# Reshaping a minibinder against a polyketide cyclase

The surface this binder covers, on a polyketide cyclase from Pseudomonadota, is built from loops and parts of helices, with aromatic and aliphatic side chains lying among polar ones.

Target sequence: MRHLIRALFLLSLFTLAGLAQAADNPKKIVDAYMAAWNAHDAEKAASYMAKDVEYFDVTVGTPQKGHDAARDNVIKVFVNAVPDLKWKMNGTPIVSKDGIAFQWTFSGTNTGAWDAQTPATNKPLSFDGVSFVKVKGGKIVYQGDYYDALGLHKQLGW

Starting binder, 63 residues: DDDEDAEREHERLVAEVQEAIANGDREAAREAMARLEEHARENKRPSFMLMMYLLGMFRKAFG

Structure prediction before any mutation:
Amino acid sequence: MRHLIRALFLLSLFTLAGLAQAADNPKKIVDAYMAAWNAHDAEKAASYMAKDVEYFDVTVGTPQKGHDAARDNVIKVFVNAVPDLKWKMNGTPIVSKDGIAFQWTFSGTNTGAWDAQTPATNKPLSFDGVSFVKVKGGKIVYQGDYYDALGLHKQLGW
Amino acid sequence: DDDEDAEREHERLVAEVQEAIANGDREAAREAMARLEEHARENKRPSFMLMMYLLGMFRKAFG
Repeated sequence: MRHLIRALFLLSLFTLAGLAQAADNPKKIVDAYMAAWNAHDAEKAASYMAKDVEYFDVTVGTPQKGHDAARDNVIKVFVNAVPDLKWKMNGTPIVSKDGIAFQWTFSGTNTGAWDAQTPATNKPLSFDGVSFVKVKGGKIVYQGDYYDALGLHKQLGW
Repeated sequence: DDDEDAEREHERLVAEVQEAIANGDREAAREAMARLEEHARENKRPSFMLMMYLLGMFRKAFG
């Protein structure tokens, strides 16, 4: 009787810990998120973000607050402007319980317009950066992208 | 309604910058760029790519 109750309790704790650990795996979430970017699917990429996400991209310059703003004012902007984009994580990330910081390279060709008033340049681009991502409840709640925006603009001939 | 007015004003300011550059009017271009930047900030529009593009055009035209 006691041993059966102990076994069931230990099994329950083991299952609960496993589920919690899987739900809060920032590296796994970010890998899937980056795969969606690399598939050039802005809606899929945004689906990894929480409703109340905050997205700071140094080129955009103003934190985008909310799922739709992050999708429309950052993700779609880059996916549309660089439809052949590749976003690659470099080296070993720094991972915590609820976040990940990683270096990366973003590359492709600017064959799409940046917005209705900012035309494509048809120039290749390649730049390195760092992202800081926080996760909660299996979703991205914060993303900050930091890179040489002036260098990017020089590559675009601006 | 207010959003439509803001979008129309944004488009007008961009056209004003481009026209001033095309006309070789450095001072008008500089003033129009300043008004566009202020409008974008007041209306919380992401404008950094556009402003860098227009600045590049300005530098090519005027040095």

All structures and outcomes here are computed, so experiments might tell a different story.

The binder presents mainly its third helix and the preceding loop, while its first helix reaches target Gln117. Each mutant is made from, and compared with, the best design so far, called the reference.

## P46V/F48G/M49F

With P46V/F48G/M49F, predicted affinity rises. In the binder's loop, Val46 and Gly48 only graze the target, giving up contacts with its Asn73 and His153. On helix 3, Phe49 keeps methionine's contacts with target Thr59, Trp114 and Trp158, loses His153 and gains Val77 and Phe78. Binder Met52 also gains Trp158. The new ring plausibly fills this hydrophobic patch better, though the swaps are not separated. This mutant becomes the reference.

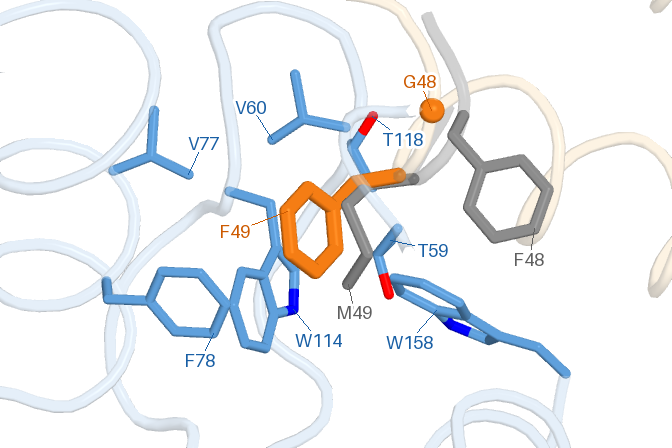
M49F and F48G near target Thr59, Val77, Phe78 and Trp114, with old side chains gray, new ones orange and target residues blue. Throughout, dashed lines are the polar contacts of just the one model drawn; the text goes by what most predictions agree on, which may be fewer bonds.

## D5E

D5E leaves predicted affinity about the same. Neither acidic side chain makes lasting contact with the target from this helix 1 position, and the reference keeps Asp5.

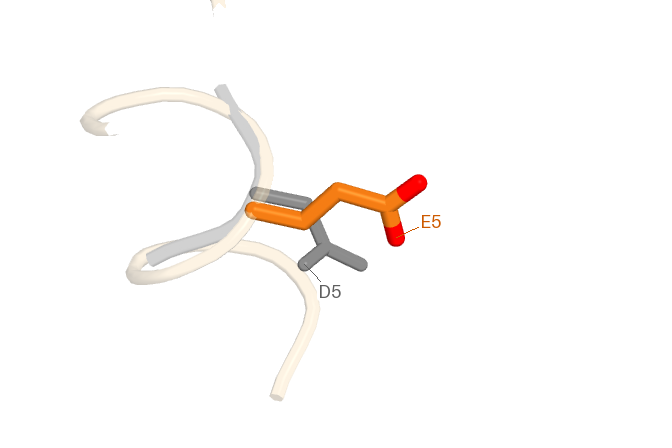
D5E, with no target residue near enough to draw.

## F49S

F49S ranks far lower. The binder's Phe49 sits among target Val77, Phe78, Trp114 and Trp158, whereas the serine mutant cannot be placed reliably. A small hydroxyl-bearing side chain probably leaves that greasy space unfilled.

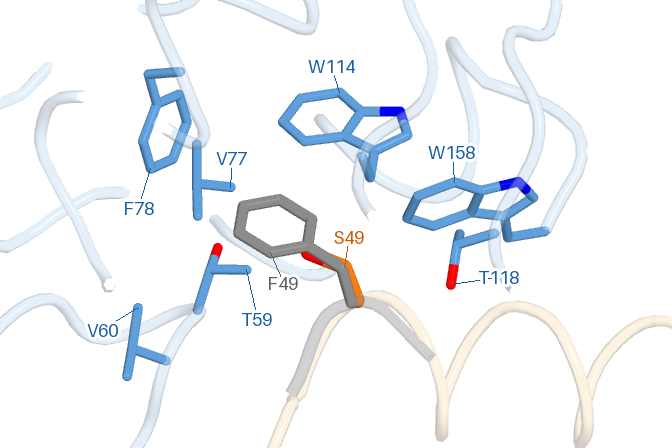
F49S beside target Val77, Phe78, Trp114 and Trp158.

## L50H/G56W

The modelled interface deteriorates sharply with L50H/G56W, both on helix 3. Binder Leu50 rests against target Gln117 and makes a backbone hydrogen bond to Thr118, while binder Gly56 skims Trp158. The mutant's position is uncertain. Histidine's polarity or tryptophan's bulk could be responsible.

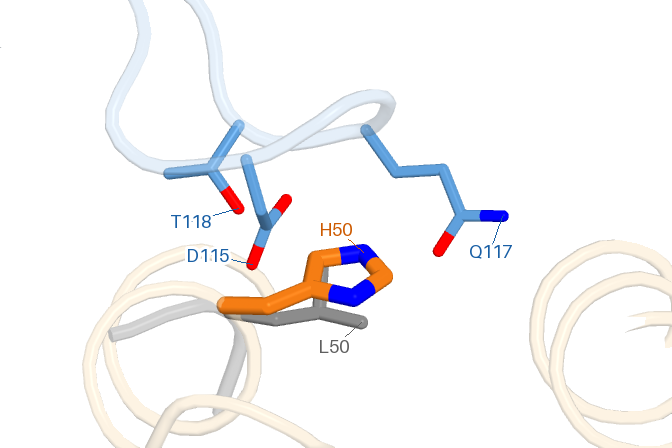
L50H beside target Asp115, Gln117 and Thr118.

## S47V

S47V comes out far ahead in the prediction. Neither serine nor valine at this binder loop position steadily touches the target, so contacts do not explain the gain. Valine's branched side chain may restrict the loop leading into helix 3. The swap joins the reference.

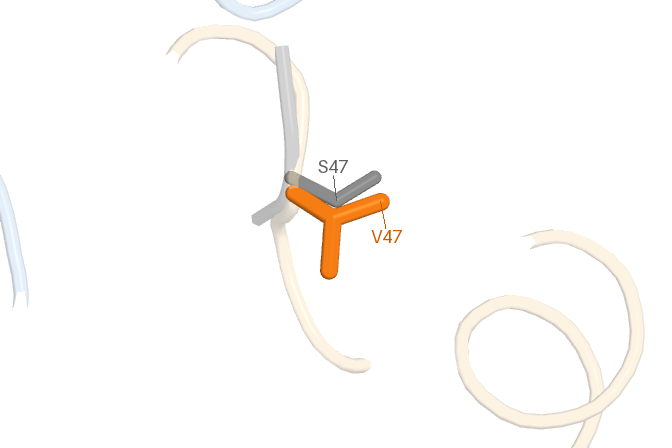
S47V, with no target residue within drawing distance.

## M52P

Predicted affinity falls steeply with M52P. On helix 3, binder Met52 lies against target His153 and Trp158; with proline, no dependable arrangement emerges. Proline shortens the side chain and removes a backbone hydrogen-bond donor, which may be costly in this particular sequence.

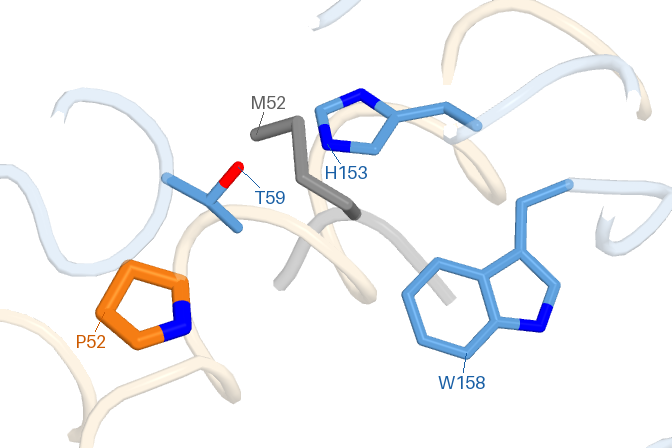
M52P laid onto the earlier pose, near target Thr59, His153 and Trp158.

## E37Q/M52P

E37Q/M52P ranks far below the reference. Binder Glu37, on helix 2, has no stable target partner, and the mutant's placement is unresolved. Removing this charge does not offset replacing the methionine that meets target His153 and Trp158.

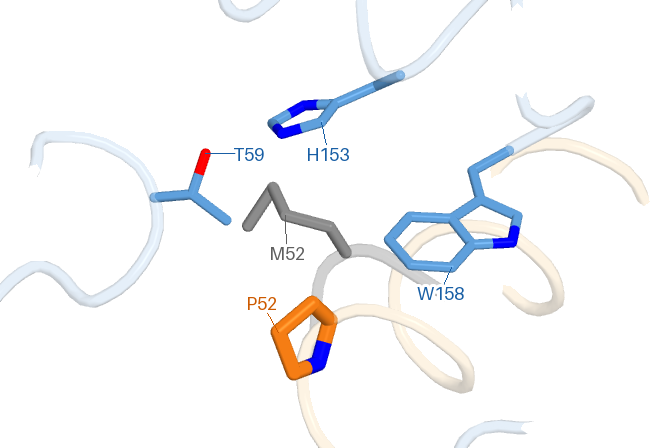
M52P from this pair, overlaid on the earlier pose beside target His153 and Trp158.

## M52P/G56S/M57L

For M52P/G56S/M57L, predicted affinity is much lower. The binder adopts a different pose: its positions 52 and 56 leave the target's His153 and Trp158 patch, while Leu57 meets target Phe132, where Met57 had no regular partner. A new hydrophobic contact evidently need not repay those lost.

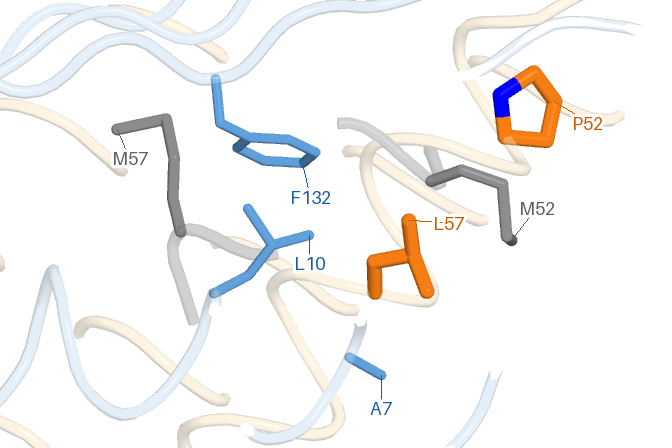
M52P and M57L, with the old binder laid onto the new pose, near target Ala7, Leu10 and Phe132.

## V47I/G48F/F49A

V47I/G48F/F49A comes out far behind in the prediction, with no trustworthy binding geometry. Alanine lacks the ring that binder Phe49 sets against target Val77, Phe78 and Trp114. That loss fits the F49S result, although the enlarged loop residues may also contribute.

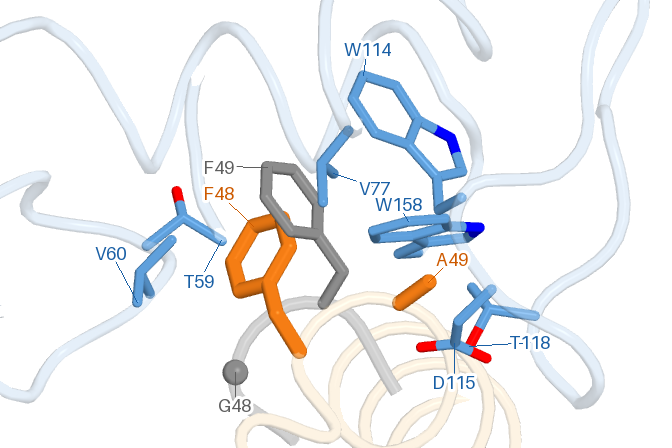
F49A and G48F laid onto the earlier pose, near target Thr59, Val60, Val77 and Trp114.

## M52P/G56S

With M52P/G56S, the modelled interface deteriorates badly. Binder Met52 and, faintly, Gly56 both meet target Trp158 in the reference, but the mutant's contacts cannot be assigned. Serine offers the proline no rescue.

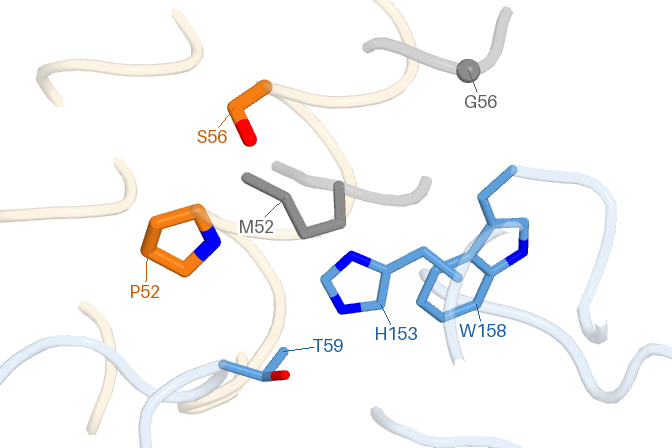
M52P and G56S overlaid on the earlier pose, beside target His153 and Trp158.

## E31Q/M52P

E31Q/M52P ranks much lower. Binder Glu31, on helix 2, does not engage the target. Neutralizing it while replacing Met52 again leaves the binder without a clear seat.

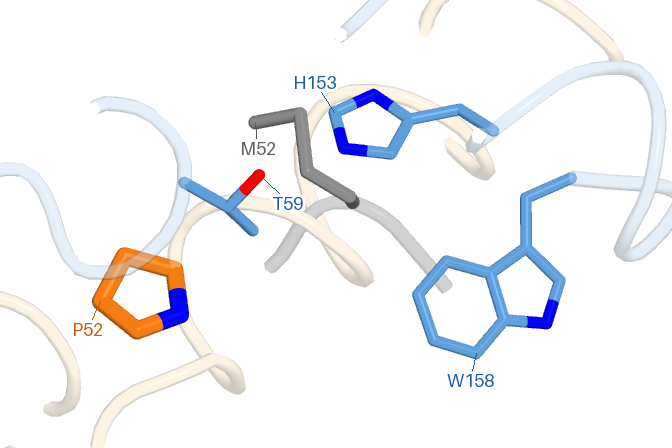
M52P from this mutant, laid onto the earlier pose near target Thr59, His153 and Trp158.

## E11P/V46I/Y53T

Predicted affinity falls a long way with E11P/V46I/Y53T. In the reference, binder Glu11 brushes target Gln117, Val46 meets target Val60 and Asn73, and Tyr53 lies against target Thr118, Pro119 and Trp158. The mutant has no reliable placement. Losing the tyrosine ring or putting proline in helix 1 could each hurt, and the isoleucine cannot be judged separately.

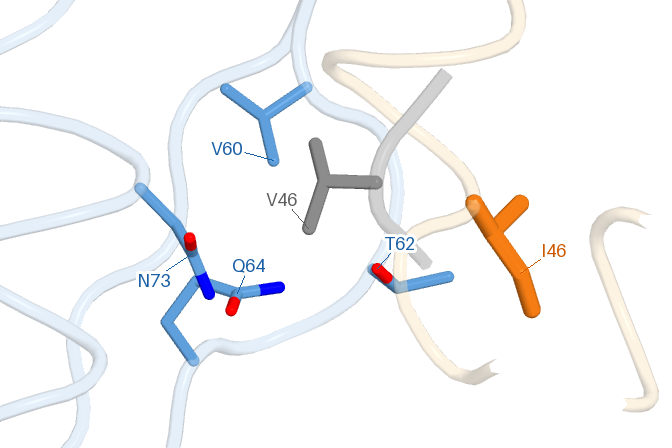
V46I laid onto the earlier pose, near target Val60, Thr62, Gln64 and Asn73.

## G48F/F49P/G56A

G48F/F49P/G56A finishes far behind in the prediction. Binder Phe48 regains target Thr59 and His153, and Ala56 settles against Trp158. Binder Pro49, however, retains only Trp114 and Trp158, losing Thr59, Val77 and Phe78. The added contacts seem a poor exchange for the ring at position 49.

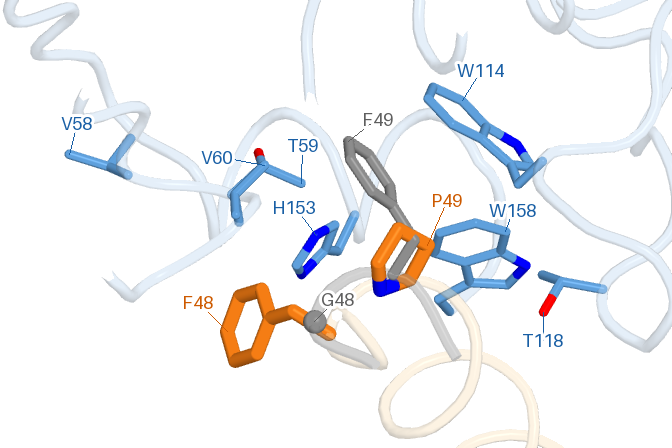
F49P and G48F among target Thr59, Trp114, His153 and Trp158.

## R30E/M52P

With R30E/M52P, predicted affinity is higher. Binder Pro52 keeps methionine's contacts with target His153 and Trp158, and binder Phe49 adds Val60. Both swaps enter the reference.

M52P alone ranks far lower in the same background, so R30E makes the difference when proline is present. Contacts do not show why, since neither Arg30 nor Glu30, on binder helix 2, holds on to the target. The charge reversal may alter interactions within the binder.

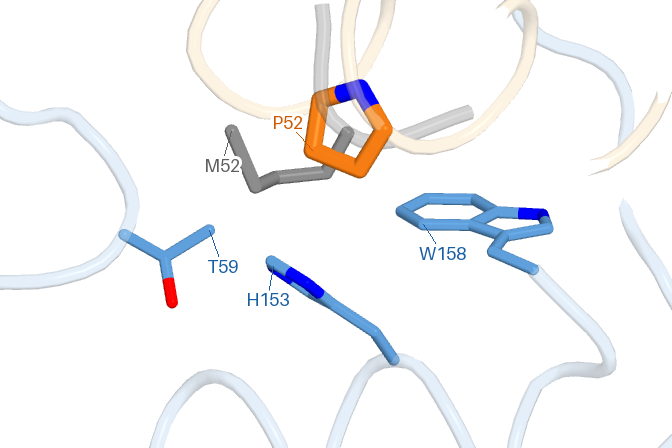
M52P beside target Thr59, His153 and Trp158.

## Y53R/K60T

Y53R/K60T ranks far below the new reference. Binder Arg53 preserves tyrosine's contacts with target Thr118, Pro119 and Trp158 and adds a hydrogen bond to the Gln117 backbone. Binder position 60 has no persistent contact before or after. A flexible, charged side chain may suit this ring-lined surface less than tyrosine does, though K60T could also matter.

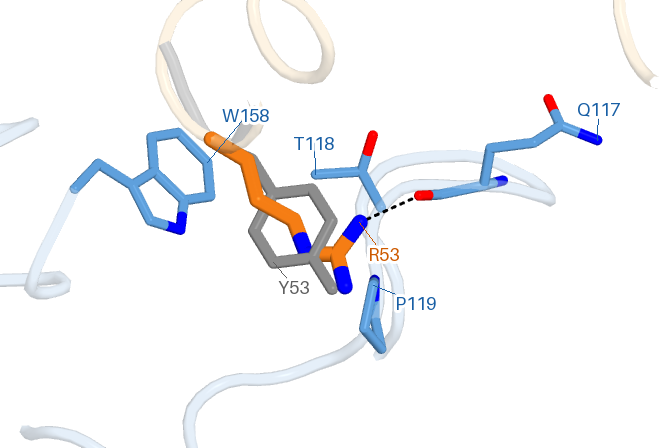
Y53R beside target Gln117, Thr118, Pro119 and Trp158.

## H10S/P52T

Predicted affinity is far lower for H10S/P52T. Binder His10 hydrogen-bonds to target Gln117, which the shorter serine scarcely reaches. Binder Thr52 still meets target His153 and Trp158. The lost bond is a plausible cause, but so is threonine's added polarity. Neither swap is kept.

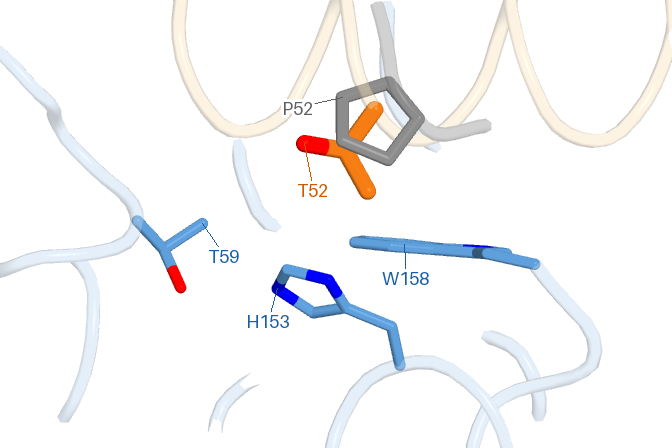
P52T beside target Thr59, His153 and Trp158.

## What this target wants from a binder

The best design overall is R30E/P46V/S47V/F48G/M49F/M52P, which ranks far higher than the start and has a confidently predicted interface.

Final binder: DDDEDAEREHERLVAEVQEAIANGDREAAEEAMARLEEHARENKRVVGFLMPYLLGMFRKAFG

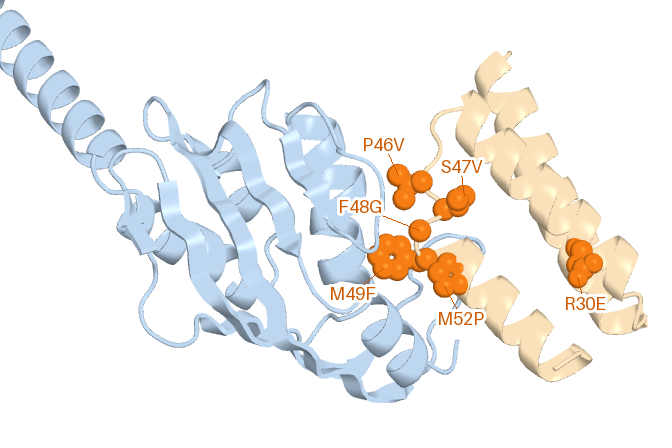
The final complex, with the target pale blue, the binder pale orange and side chains that differ from the start as orange spheres.

The predictions favor aromatic side chains on binder helix 3: Phe49 against target Thr59, Val60, Val77, Phe78, Trp114 and Trp158, and Tyr53 against target Thr118, Pro119 and Trp158. Nonpolar residues surround them, with binder Val46 on target Val60 and Asn73, and binder Val14 and Leu50 on target Gln117. Hydrogen bonds link binder His10 to Gln117 and, through the backbone, Leu50 to Thr118.

Some preferences depend on context. Binder position 52 covers target His153 and Trp158 with methionine or proline, but proline is favored only alongside Glu30. Valine is strongly preferred to serine at loop position 47 despite making no lasting contact.

The predictions argue against shrinking Phe49 and, less directly because those swaps come in combinations, against replacing Tyr53, Leu50 or His10 or enlarging Gly56. Extra contacts elsewhere do not appear to compensate for losing either aromatic ring on helix 3.